# Fitting a helical minibinder to phage repressor protein C

The starting design is a helical minibinder of 93 residues, modelled with its second helix lying across strands and loops of its target. That target is phage repressor protein C from Pseudomonadaceae, a protein with Cro/C1-type helix-turn-helix and peptidase S24 domains, although the sequence here may cover just one domain.

Target sequence: MISADFSQRGRLRDGDLQIPQFDVRAAMGGGQLPADYIEVIRYVTMHKSHLEMLGITYSSPENLAIMTGWGQSMKGTINHGEPVFVDRGITSFIGDGVYAFTWDGLLYLKRLQKESKTHFRVISDNQLHQSFSVPIEEVIIHARALLAWNANKL

Starting design: SEELRARARELIGEIKERLFEYIREHAPPEEQLAEKWYVIIVTSILNHHIPNIGENADLYRAIIDDIRERYPGDPELEALLDELEAIVDRLEQ

The two are predicted to dock like this:
């Protein structure tokens, strides 16, 4: 019986982090995609000092991930095509913010606000896209996008 | 047809759940989170393109083949993937 080999995917020395990068281009946007593109996961090596310089705060190093290729849905908050750091240790709603979540079998990276005791408001920060309401019990949260300090606040 | 697309959506859900079980059973704890994210992403791709399976047949086959390579040795999963691929073949025509 052949089964998947999950043996060690590589861990670097102390101080270096191997961070999964997820290309979600096909999962989040419309439009035609290259038929031969299926590389969903890559690993990026970053030193902890680099993360500190970026101002990224996360719950734990193993929870950190990068999402790329998520199209125009977050234009205005996060520029099109820019990588977004997410904290996969946050799997429930903890307040207004941008979340990676599944609803009706589709993956979203969008702002959630609590609209009522029973519904989230899903907000596109791209003003060209309409917001919509979803039942809270139908949403599965996978991560929260990390916010860097804005220098203008100083 | 609408019946085939509805069956494809059902199959994708079954594949997703079987893959979560496969990962729970076989992946070491430190790999489970990344493997689950792979599944979430690829099943979202498949669901997004259900209205256009025929036009995206090569994409479907590439994902099905990648799943086969990543998660071998599960006859139930293999049967689900085979049925989905058969639907893809029918709708491409």
């Amino acid at each position: 019986m052949i089964s998947a080999d999950f043996s060690q995917r590589g861990r670097l020395r102390d101080g270096d982090l191997q961070i999964p990068q997820f290309d979600v281009r096909a999962a989040m946007g419309g439009g035609q995609l290259p038929a031969d593109y299926i590389e969903v996961i890559r690993y990026v090596t970053m030193h902890k000092s680099h993360l500190e310089m970026l101002g990224i705060t996360y719950s734990s190093p193993e929870n950190l991930a990068i999402m790329t290729g998520w199209g125009q849905s977050m234009k205005g908050t996060i520029n099109h095509g820019e990588p977004v750091f997410v904290d996969r240790g946050i799997t429930s709603f903890i307040g207004d913010g941008v979340y990676a979540f599944t609803w009706d079998g589709l993956l979203y990276l969008k702002r959630l606000q609590k609209e009522s005791k029973t519904h989230f408001r899903v907000i596109s920060d791209n003003q060209l896209h309409q917001s919509f309401s979803v039942p809270i019990e139908e949403v599965i949260i996978h991560a929260r996008a990390l916010l860097a300090w804005n220098a203008n606040k100083l | 047809s609408e019946e085939l697309r509805a069956r494809a959506r059902e199959l994708i859900g079954e594949i997703k759940e079987r893959l979560f079980e496969y990962i729970r059973e076989h992946a070491p704890p430190e790999e489970q989170l990344a493997e689950k994210w792979y599944v979430i992403i690829v099943t979202s791709i498949l669901n997004h393109h259900i209205p256009n399976i025929g036009e995206n047949a090569d994409l479907y086959r590439a994902i099905i083949d990648d799943i086969r390579e990543r998660y071998p040795g599960d006859p139930e999963l293999e049967a689900l993937l085979d049925e989905l691929e058969a639907i893809v073949d029918r709708l491409e025509q």

Along binder helix 2, W37, Y38, I40, I41 and I45 face a largely nonpolar surface that includes the target's F22, V24, V40, M67 and L107. The binder's S44 and N47 form hydrogen bonds to the target backbone. Off to the side, helix 3 meets the target's A35 and I38, while helix 1 and the binder's loops touch the target's N-terminal stretch.

Every structure and outcome here comes from computation, and no binding has been measured. Each round makes one swap in the binder and compares the result with the incumbent, the best design so far.

## The middle of helix 2

Round 1 tries I40Q, at a position where isoleucine rests against the target's L107 and H142. The variant scores far below the starting design, and the prediction no longer places it reliably on the target. A likely reason is that glutamine's amide needs hydrogen-bond partners, which a spot suited to a hydrocarbon may not supply.

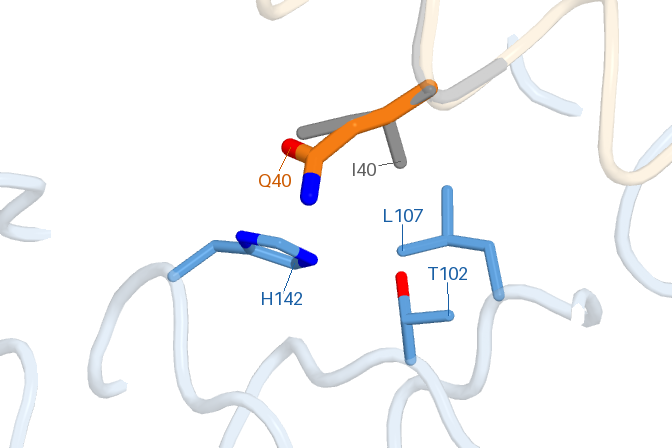
I40Q overlaid on the earlier pose, with the old side chain in gray, the new one in orange and target residues T102, L107 and H142 in blue. Here and below, any dashes link polar atoms that lie close in one sampled model; a bond that most other predictions lack is treated as absent in the text.

Next door, the binder's I41 nestles among the target's F22, V24 and V40, and round 2 swaps it with I41M. This also scores far below the incumbent, leaving no trustworthy pose. Methionine is nonpolar too, so the trouble may be shape: a long, flexible chain replaces a compact, branched one.

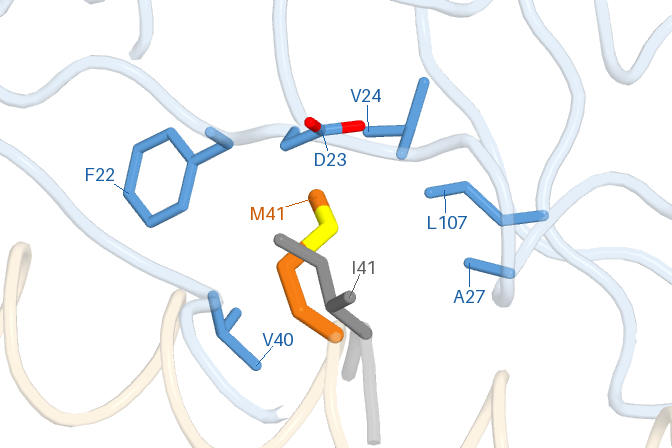
I41M among target residues F22, V24, A27, V40 and L107.

## The loop after helix 3

In round 3, P72A changes a loop proline that lies against the target's I2, S3 and A4. It scores above the starting design and becomes the incumbent. A72 keeps no consistent contact with the target, and the binder's Y22 loses its hydrogen bond to the backbone of target A4. Those losses do not explain a gain, though the loop may settle more comfortably without proline's rigid ring.

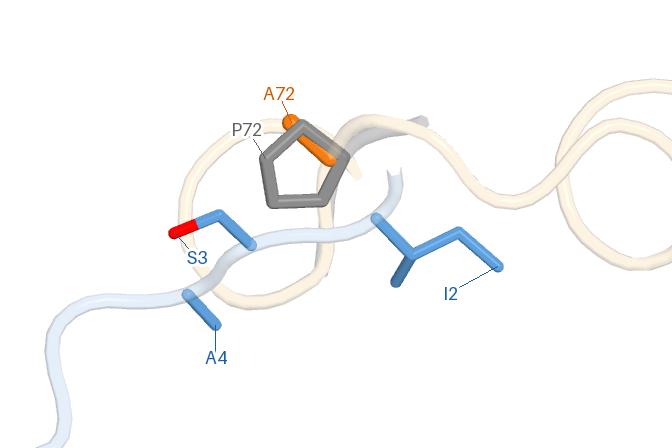
P72A beside target residues I2, S3 and A4.

## Along the face of helix 2

The binder's W37 spans a broad patch made of the target's F22, M67, R88, H142 and A143. Round 4 tests W37F, which scores far below the incumbent. No dependable placement remains. Phenylalanine is still aromatic, but its single ring probably cannot fill the space that tryptophan's fused rings cover.

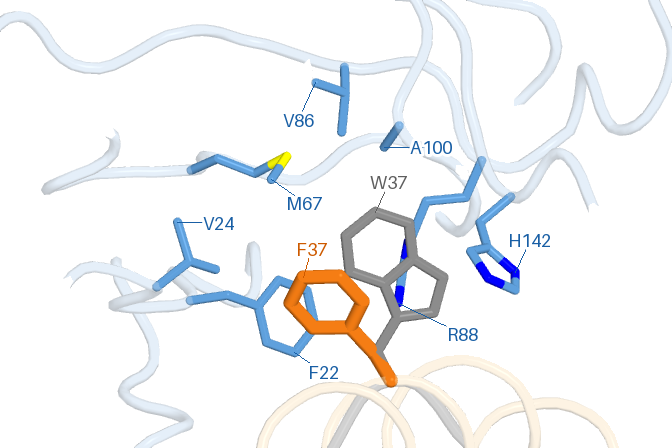
W37F overlaid on the earlier pose, near target residues F22, M67, V86, R88 and H142.

Round 5 returns to the isoleucine beside the target's L107 and H142 with I40N. The result is far below the incumbent, and the binder's position becomes uncertain. Amides of different lengths fare alike here, which suggests that the loss of nonpolar packing matters more than reach.

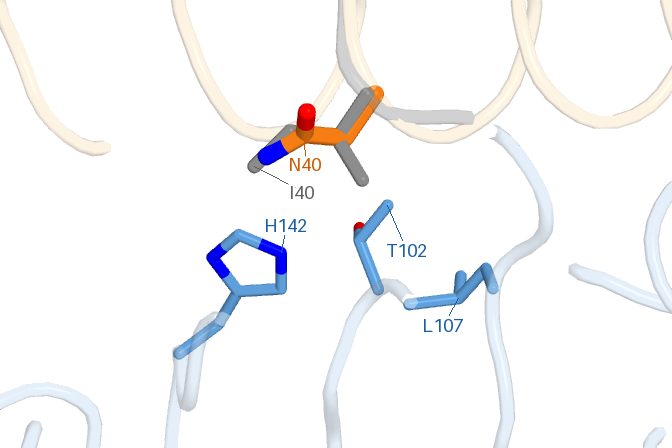
I40N overlaid on the earlier pose, with target residues T102, L107 and H142.

Farther along the helix, the binder's H48 touches the target's G29. With H48W in round 6, the design scores far below the incumbent and has no well-defined pose. Glycine has no side chain, so the histidine lies close to the target's backbone, where there may be too little room for tryptophan.

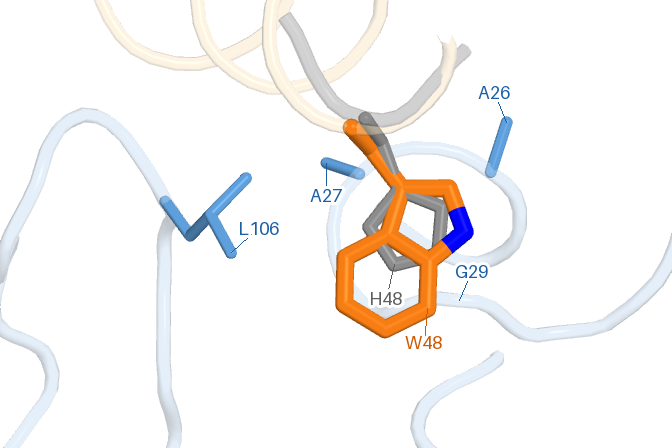
H48W near target residues A26, A27, G29 and L106.

## Helix 3 and its neighbors on helix 2

Round 7 makes the swap L59G on helix 3, where leucine only grazes the target's L33. It scores far below the incumbent. The binder adopts a different pose, with G59 just brushing the target's M53. So faint an original contact hardly accounts for the drop; more plausibly, glycine loosens the helix or removes packing within the binder.

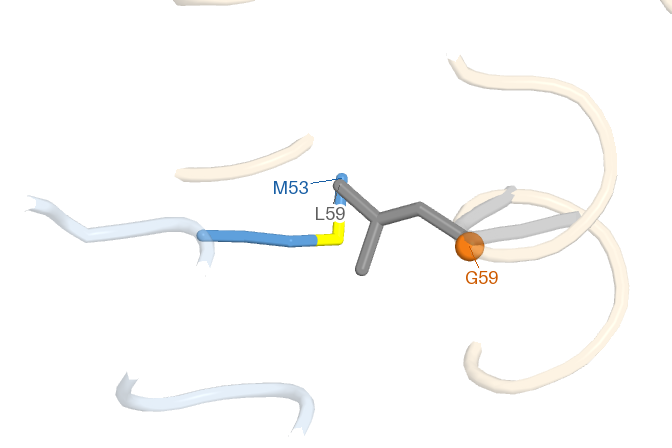
L59G near target residue M53, with the old binder overlaid on the new pose.

On helix 2, the binder's Y38 leans on the target's V40. Round 8 introduces Y38L, and the variant lands far below the incumbent. L38 meets the target's I41 instead, and the pose shifts.

The shift separates binder I40 from target L107 and binder I45 from target A26. Binder H48 moves from the target's G29 to M28, binder L59 settles against target L33, and binder D66 approaches target D36, another negative charge. The tyrosine ring may therefore help hold the whole helix in register.

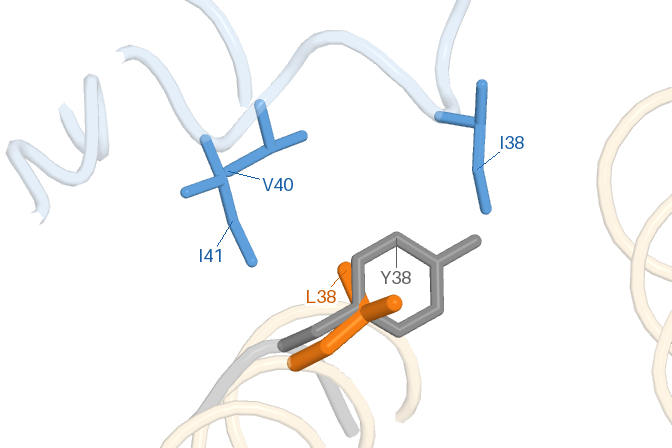
Y38L with target residues I38, V40 and I41.

Round 9, L59Y, revisits the leucine that skims the target's L33. The design scores far below the incumbent and cannot be placed with confidence. Since both removing the side chain and enlarging it cost so much, leucine's fit may help position helix 3, although the target contacts alone cannot show this.

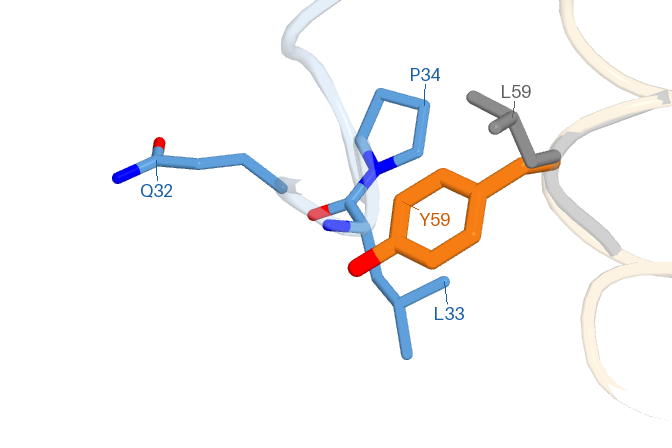
L59Y overlaid on the earlier pose, beside target residues Q32, L33 and P34.

## The nonpolar ridge of helix 2

In round 10, I41P replaces the isoleucine seated against the target's F22, V24 and V40. It falls far below the incumbent, with no reliable pose. Proline lacks the backbone hydrogen that a helix uses for bonding, so it probably distorts helix 2. Like methionine, it also gives up isoleucine's particular shape.

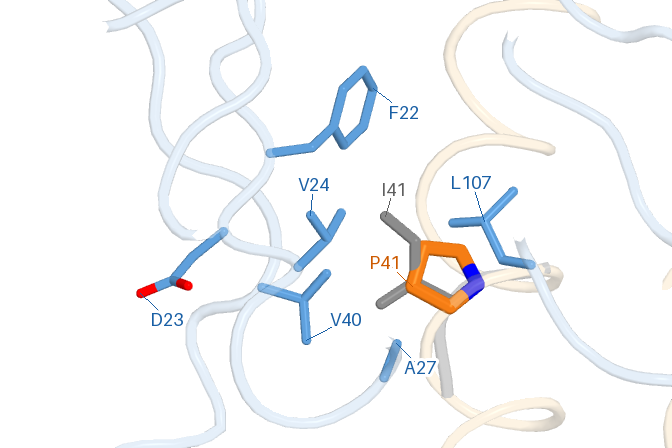
I41P overlaid on the earlier pose, among target residues F22, V24, V40 and L107.

Round 11 applies Y38N to the tyrosine lying on the target's V40. This variant scores far below the incumbent, and no convincing complex emerges. Neither nonpolar leucine nor polar asparagine stands in for tyrosine, which points to a need for its reach or its flat ring.

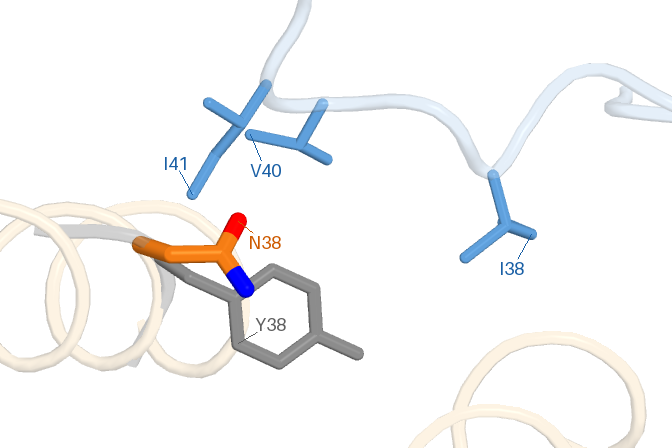
Y38N overlaid on the earlier pose, with target residues I38, V40 and I41.

The binder's I45 covers the target's A26 and A27, and round 12 tries I45A. The swap puts the design far below the incumbent and leaves its placement unresolved. The target's alanines offer little bulk, so the binder presumably has to supply enough to close the gap.

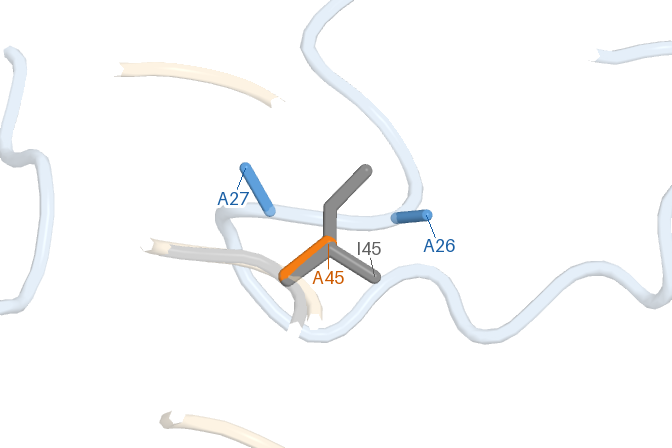
I45A overlaid on the earlier pose, opposite target residues A26 and A27.

## The rim around target D104 and R88

Round 13 moves to helix 1 with R9K, where the binder's arginine makes only glancing contact with the target's D104. The variant scores above the incumbent, so R9K is carried forward with P72A. K9 forms a salt bridge with D104, and binder L59 now rests against target L33. Both side chains are positive, so the benefit probably comes from geometry, with lysine presenting its charge where the aspartate can meet it.

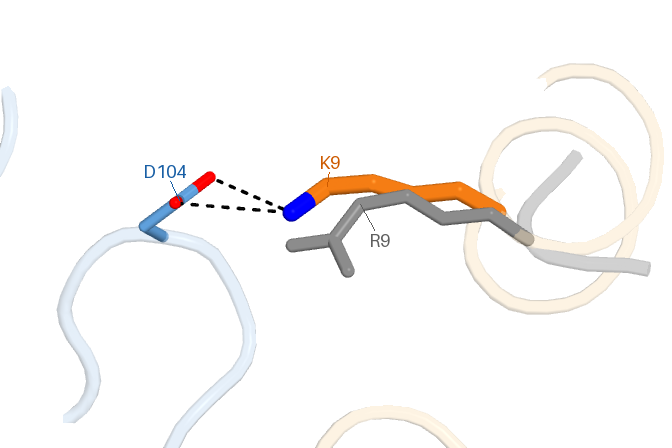
R9K beside target residue D104.

Early in helix 2, the binder's A34 sits just within reach of the target's F22, I41, Y43 and R88. Round 14 tests A34D, which scores above the incumbent and joins the swaps already kept. D34 fits against the target's P20 and Y43, hydrogen-bonds to Y43 and forms a salt bridge with R88. A short acidic side chain seems well suited to a site offering both a hydroxyl and a positive charge.

Other contacts adjust as well. Binder W37 gains target V86, binder Y38 gains target I41, and binder A62 meets target I38. Meanwhile, binder S44 loses its packing and backbone hydrogen bond with target A27, and binder H48 leaves target G29. The improvement may reflect this resettling as well as the new polar bonds.

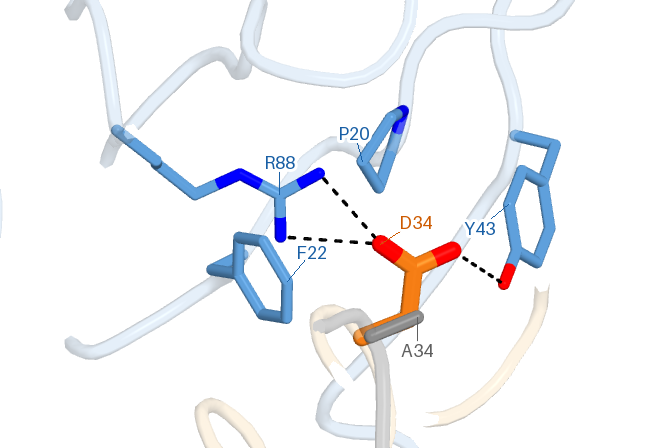
A34D with target residues P20, F22, Y43 and R88.

The binder's L33 also lies against the target's R88. In round 15, L33Y scores below the incumbent and is set aside. Y33 keeps the R88 contact, adds a hydrogen bond to that residue's backbone and reaches the target's N63. These contacts do not explain the decline, though fitting a larger ring could carry a cost of its own.

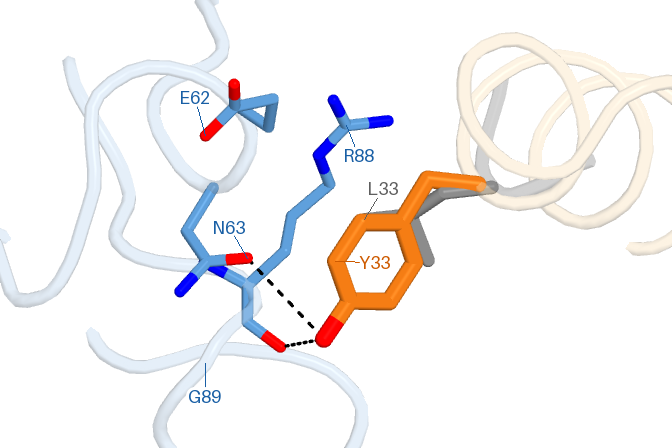
L33Y near target residues E62, N63, R88 and G89.

## Helix 3 near target A35

Round 16 tries D58E. The binder's D58 touches the target's A35 in the starting design but has no persistent target partner in the incumbent. The variant scores about level with the incumbent, which stays in place. E58 finds no steady contact either, so the extra length appears to make little difference.

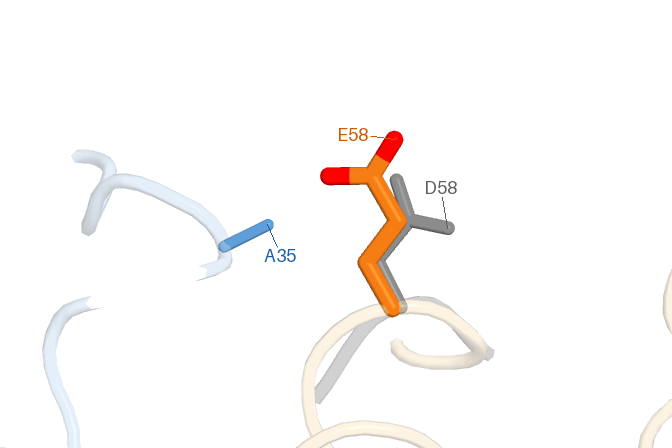
D58E and target residue A35.

Round 17 swaps the same unpartnered aspartate with D58G. The result is roughly a tie, and the incumbent is kept. G58 likewise has no lasting contact with the target. Neither charge nor size seems important here, in contrast to neighboring position 59, where glycine is costly.

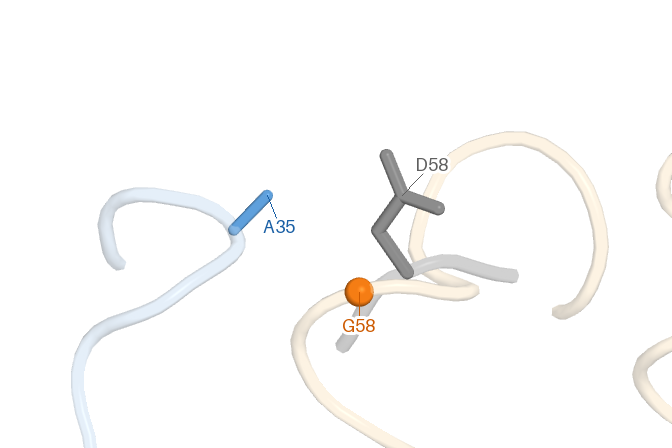
D58G and target residue A35.

## The whole interface

The best design overall is the round 14 variant, R9K+A34D+P72A. It scores far above the starting design, and its interface is predicted with confidence.

Final design: SEELRARAKELIGEIKERLFEYIREHAPPEEQLDEKWYVIIVTSILNHHIPNIGENADLYRAIIDDIRERYAGDPELEALLDELEAIVDRLEQ

Helix 2 supplies most of the interface, including a hydrogen bond from binder H49 to the backbone of target A27. It is flanked by K9 on helix 1 and by A62 and I63 on helix 3, both of which touch the target's I38. The starting contacts with the target's N-terminal stretch are no longer a steady part of the complex.

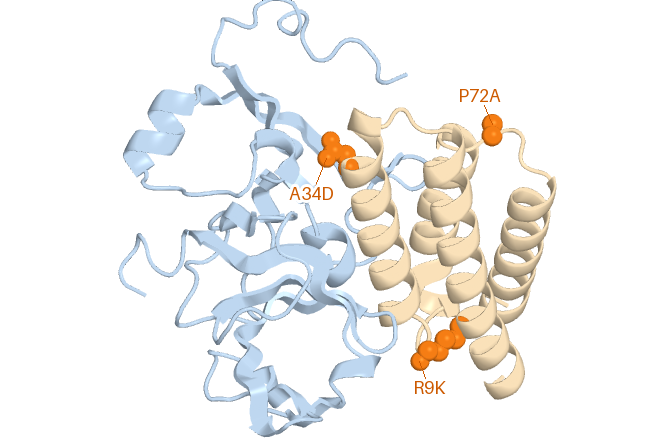
The whole final complex, with the target in pale blue, the binder in pale orange and the side chains changed by R9K+A34D+P72A as orange spheres.

## What this target wants from a binder

The predictions favor a helix with a closely fitted nonpolar face. On the binder, that means tryptophan at 37 for the broad patch around target F22 and M67, and tyrosine at 38 over target V40 and I41. It also means isoleucines at 40, 41 and 45, facing the target's L107, V24 and A27 respectively. The binder's S44, N47 and H49 add hydrogen bonds to the target backbone, though no swap tests them.

At the rim, the predictions favor well-placed complementary charges: lysine at binder position 9 for target D104, and aspartate at 34 for target Y43 and R88. They also prefer alanine to proline at binder position 72 and leucine to tyrosine at 33, while position 58 tolerates both alternatives tried.

The swaps to avoid, on this computed evidence, are those that shrink or reshape the central nonpolar side chains or replace them with amides. Proline at 41, tryptophan at 48, and glycine or tyrosine in place of L59 are similarly costly. The best predicted binding comes from keeping the nonpolar center intact and matching the target's charges around it.